# Designing a nanobody against ribosomal protein bS20

The target was small ribosomal subunit protein bS20 from a Bacteroidota bacterium.

Target sequence: MAAPTKKKKKTARSKSALKRQRQIERRRARNLVWKAKLRQALRALRKETDPTKLPQLLRAAHSIIDRVARRNIIHRNKAARYKSRLAHWVAQRLANRSA

Starting nanobody, numbered sequentially along the chain: QVQLQESGGGLVQAGGSLRLSCAASGNTFSIDFVGWYRQAPGKERELVAGIFGKPLKVYADSVKGRFTISRDNAKNTVYLQMNSLKPEDTAVYYCAVYIIIDEREGTFVGYWGQGTQVTVSS

All structures and binding outcomes here are predictions from computer-generated interfaces, not measurements.

## Around the three CDRs

Round 1 combined D32L in CDR1 with F52Y in CDR2, and predicted binding was far worse than that of the starting design. The binder's D32 had formed a salt bridge with target R59, while its F52 lay against target L58, A87, V90 and A91. Leucine cannot make that charge pair, and tyrosine brings a hydroxyl to a nonpolar patch. Either could have hurt, but the variant could not be placed reliably on the target.

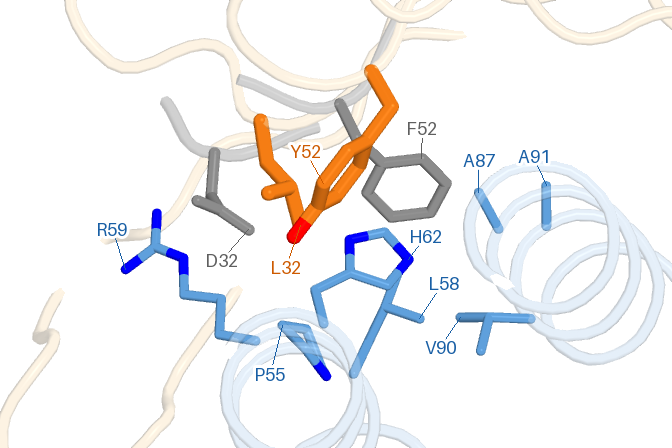
F52Y and D32L near target L58, R59, A87, V90 and A91, with old side chains gray, new ones orange and target residues blue. Throughout, dashed lines are the polar contacts of just the one model drawn; the text follows the consensus of the predictions, so the two can differ.

In round 2, L56V in CDR2 and G106E in CDR3 gave a nanobody expected to bind much more loosely. The binder's L56 had rested on target A87, and its G106 had only grazed target T52 and Q56. Valine shortens the reach of the first position, while glutamate adds bulk and charge at the second. With no dependable model of the complex, their effects could not be separated.

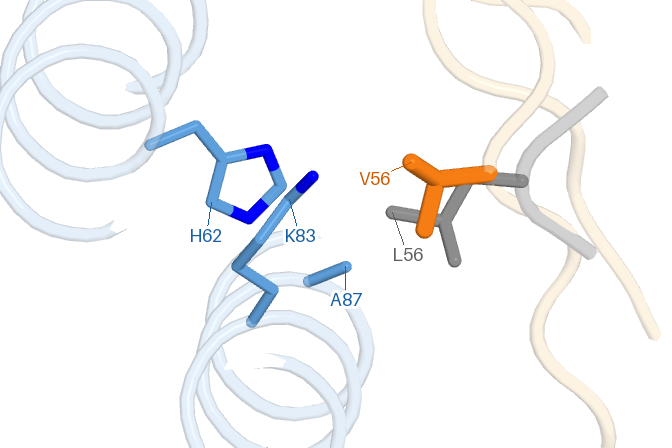
L56V beside target H62, K83 and A87.

Round 3 tried I101P in CDR3, and predicted binding resembled that of the best design so far, still the starting sequence. Neither isoleucine nor proline kept steady contact with the target, and the loop apparently tolerated proline's restricted backbone. The edit was not kept.

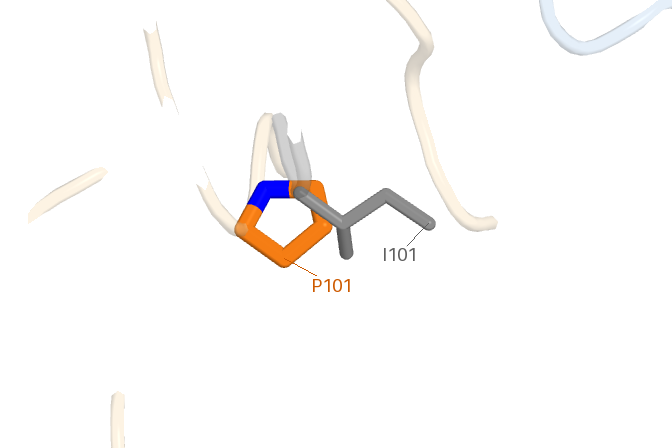
I101P, with no target residue near enough to draw.

After F33V in CDR1, in round 4, computed binding was worse than that of the best design so far. The binder's phenylalanine had covered target A91 and L94, whereas valine merely brushed target P55. Elsewhere, binder L47 lost target Q92, binder F52 lost target V90, and binder L56 moved from target A87 to K83. A new backbone hydrogen bond from binder R45 to target Q92 did not compensate. The ring probably helped seat the surrounding interface as well as making its own contacts.

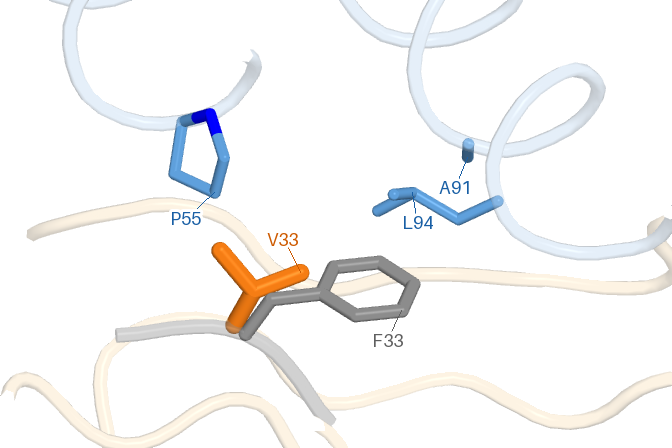
F33V near target P55, A91 and L94.

Round 5 paired F52L with Y59F, both in CDR2, and the variant was predicted to hold the target far more loosely. No trustworthy bound arrangement emerged. The binder's Y59 had hydrogen-bonded to target H88 through its backbone, which phenylalanine could in principle also do. That casts some suspicion on losing the flat F52 ring from the nonpolar patch, although the pairing left this unproven.

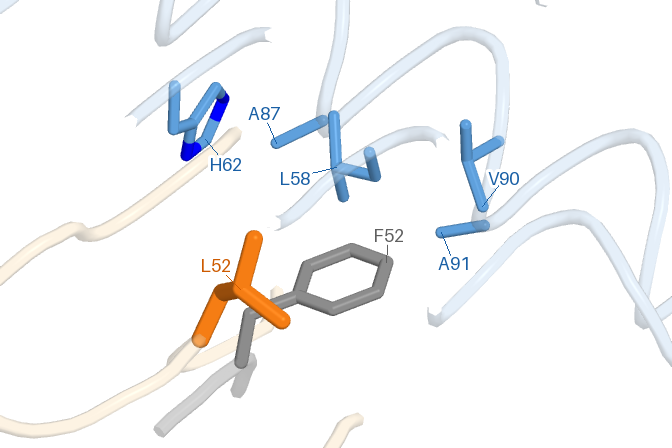
F52L among target L58, A87, V90 and A91.

In round 6, predicted binding by the CDR3 variant Y98G trailed far behind the best design so far. The binder's tyrosine had leaned against target L94, and without it the complex could not be modelled with confidence. Glycine removes the side chain and loosens the backbone, so either lost contact or a less stable loop base could have been responsible.

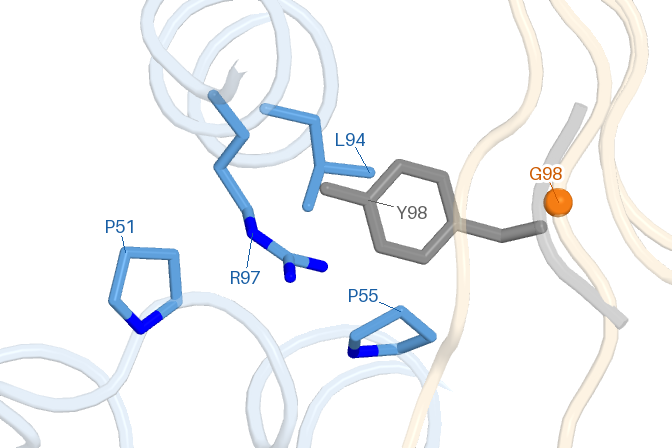
Y98G near target P51, P55, L94 and R97.

With Y59Q and G106D in round 7, computed binding was far worse than that of the best design so far. Glutamine replaced the ring at the binder position whose backbone bonded to target H88, and aspartate replaced the glycine skimming target T52 and Q56. The variant's placement was uncertain, and the old contacts explained little. Both acidic replacements of binder G106 had now fared poorly, though neither was tested alone.

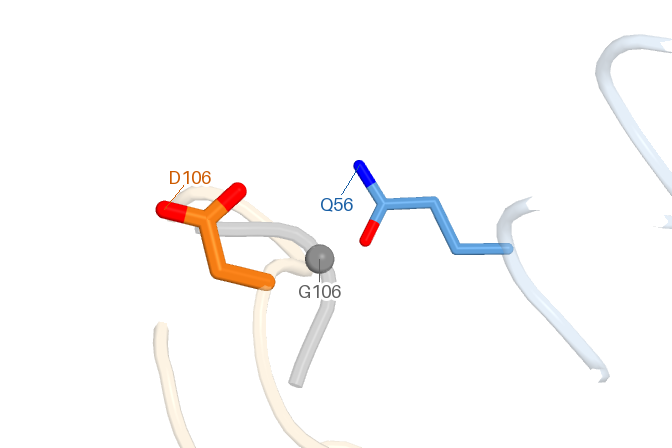
G106D beside target Q56.

Round 8 joined F52Y to F108L in CDR3, giving a design expected to bind much more weakly, with no reliable position on the target. The binder's F108 had lain over target P55 and Q56 and shared a backbone-to-backbone hydrogen bond with target T52. Leucine offers less surface there. However, F52Y also appeared in round 1, so a hydroxyl intruding on the nonpolar patch was a plausible common cause.

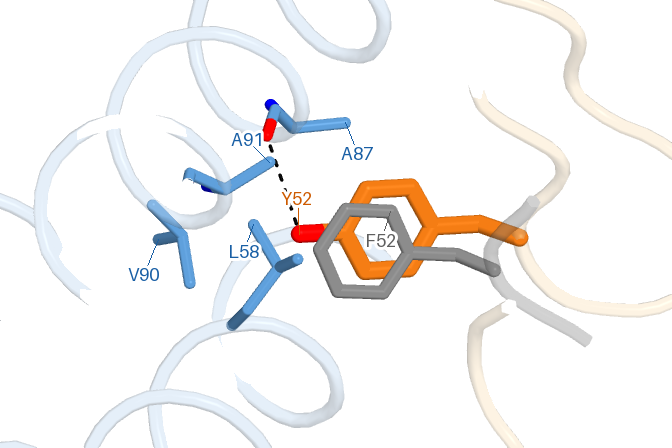
F52Y among target L58, A87, V90 and A91.

In round 9, predicted binding with F52M and L56P fell far short of the best design so far. Both original binder residues had touched target A87. Methionine is hydrophobic but more flexible than phenylalanine, and proline removes a backbone NH and can reshape a loop. Either might have unsettled CDR2, and no convincing complex was available to tell which.

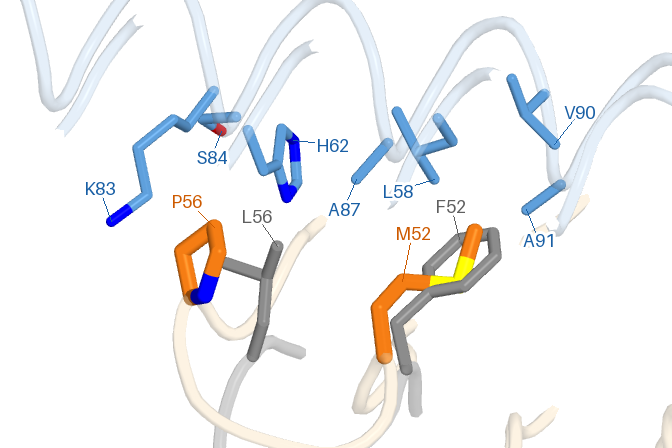
F52M and L56P near target L58, H62, K83, A87 and V90.

After Y98V in round 10, modelled binding was far worse than that of the best design so far, and the binding geometry was unresolved. Valine is nonpolar and much less flexible than glycine, yet it fared poorly too. Together, these single edits suggested that the binder needed tyrosine's size or aromatic face to reach target L94 and support CDR3.

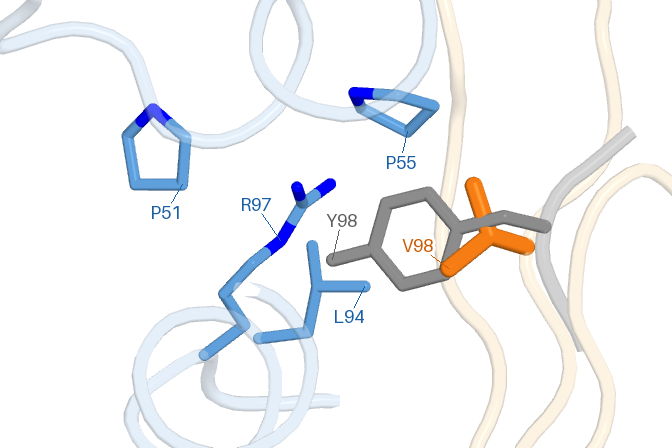
Y98V near target P51, P55, L94 and R97.

## The contacts at target R59, H88 and T52

Round 11 made the single edit D32E, and the nanobody was predicted to bind more tightly. The binder's aspartate and glutamate both formed a salt bridge with target R59, so the contacts alone did not explain the gain. Glutamate's extra methylene may have let the charges meet with less strain. This variant became the best design so far, and D32E was carried forward.

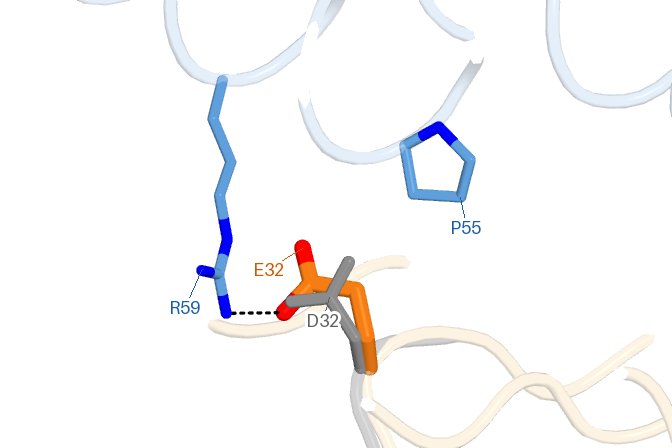
D32E near target P55 and R59.

In round 12, computed binding with F52E and Y59R lagged far behind the best design so far, and the variant found no credible placement. Glutamate put a charge where the binder's ring had met target L58, A87, V90 and A91, and burying a charge on such a surface is usually costly. Arginine, at the position bonded to target H88, added positive charge against an already basic protein. Both were plausible liabilities.

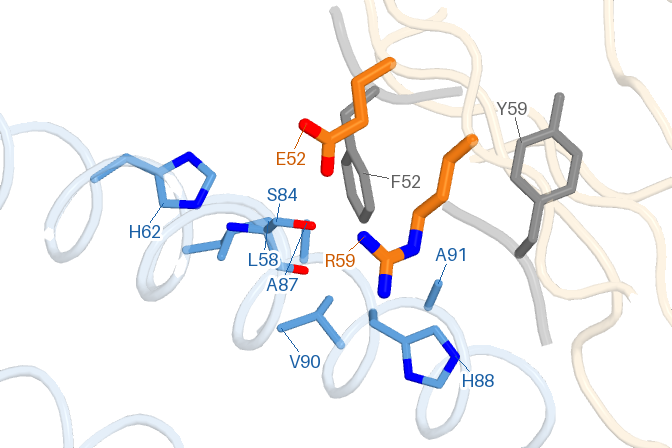
F52E and Y59R, laid onto the earlier design's pose, near target L58, A87, H88, V90 and A91.

With G110P in CDR3, in round 13, predicted binding was on par with the best design so far. The binder's glycine had made no consistent target contact. Proline lightly touched target T52, while binder F108 lost the side-chain contact it had by then made with that residue. These small shifts may have cancelled out, and the edit was left behind.

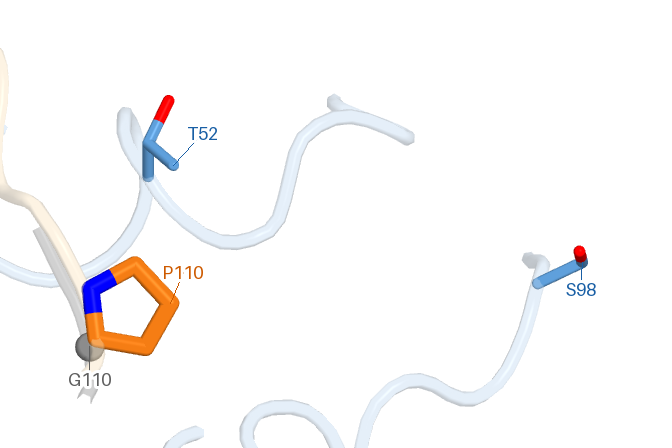
G110P near target T52 and S98.

## The ring and aliphatic contacts of the loops

Round 14 combined F33P with V58S in CDR2, and the result was expected to bind far more loosely. The binder's F33 had covered target A91 and L94, and its V58 had sat against target A87 and H88. Proline removed a ring that round 4 had suggested was useful, while serine made the second site smaller and more polar. The complex was too uncertain to apportion the loss.

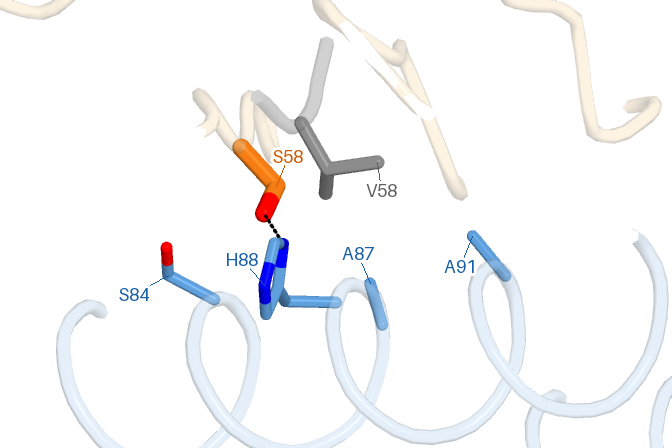
V58S near target S84, A87, H88 and A91.

In round 15, predicted binding with I100L and F108T, both in CDR3, surpassed the best design so far. The binder's I100 had only skimmed target R59, whereas leucine settled against target Q56. Threonine at binder position 108 gave up the ring's nonpolar contacts with target T52 and Q56, but kept the contact with target P55 and the backbone-to-backbone bond to T52. It also added a hydrogen bond to the T52 backbone, as its hydroxyl allows.

Nearby, binder E32 gained a hydrogen bond to target Q56. The smaller threonine may have opened room for both L100 and E32 around that glutamine, although neither edit was isolated. Both were carried forward.

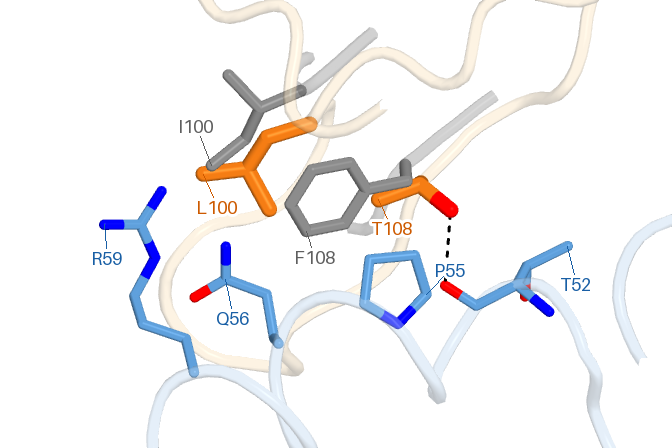
F108T and I100L near target T52, P55, Q56 and R59.

After F33Y and L56Y in round 16, predicted binding was better than that of the best design so far. The binder's Y33 kept a ring against target L94 but lost the contact with target A91. Its Y56 retained leucine's contact with target A87, spread across target H62, K83 and S84, and hydrogen-bonded to the S84 backbone. That wider footprint makes L56Y the likelier contributor, but the edits were only tested together. Both were kept.

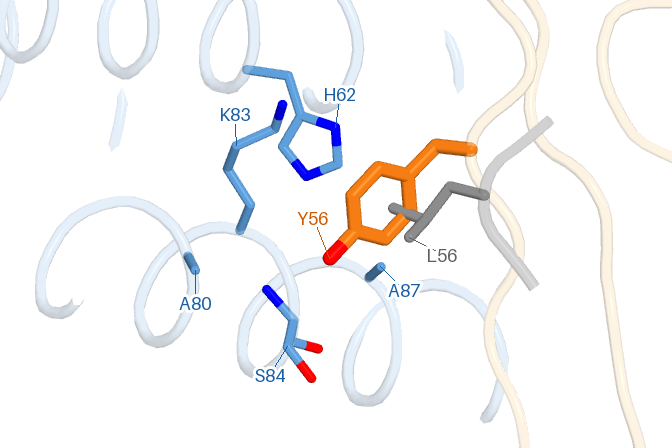
L56Y near target H62, A80, K83, S84 and A87.

## The whole interface

The round 16 design was the best overall, carrying D32E, F33Y, L56Y, I100L and F108T. Its predicted binding was far better than the starting design's, and its interface was modelled with confidence.

Final nanobody: QVQLQESGGGLVQAGGSLRLSCAASGNTFSIEYVGWYRQAPGKERELVAGIFGKPYKVYADSVKGRFTISRDNAKNTVYLQMNSLKPEDTAVYYCAVYILIDEREGTTVGYWGQGTQVTVSS

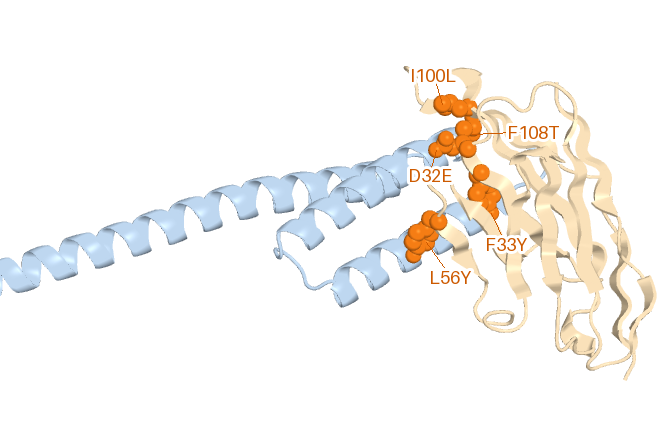
The final complex, with the target pale blue, the binder pale orange and the side chains that differ from the start as orange spheres.

The predictions favor a binder that covers the nonpolar helical surface formed by target L58, A87, V90, A91, L94 and A95. Binder F52 fills the patch around target A87 and V90, with binder V58 alongside, while binder Y33 and Y98 meet target L94. Y98 also hydrogen-bonds to that leucine's backbone. The unedited framework residues Y37, L47 and W112 extend the coverage over target A91, Q92 and A95.

Around this surface, the models favor well-placed polar groups. Glutamate at binder position 32 pairs with target R59 and reaches target Q56, and the backbone of binder Y59 bonds to target H88. Leucine at 100 with threonine at 108 suits the region of target T52, P55 and Q56, and tyrosine at 56 suits the area around target H62, K83 and S84, though these preferences come from paired edits.

The clearest thing to avoid is shrinking the rings at binder positions 33 and 98, since single edits there weakened predicted binding. Every variant that replaced binder F52 or Y59, or put an acid at 106, also fared far worse, but always with a second edit present. Prolines at binder positions 101 and 110, which had little or no target contact, offered no predicted gain.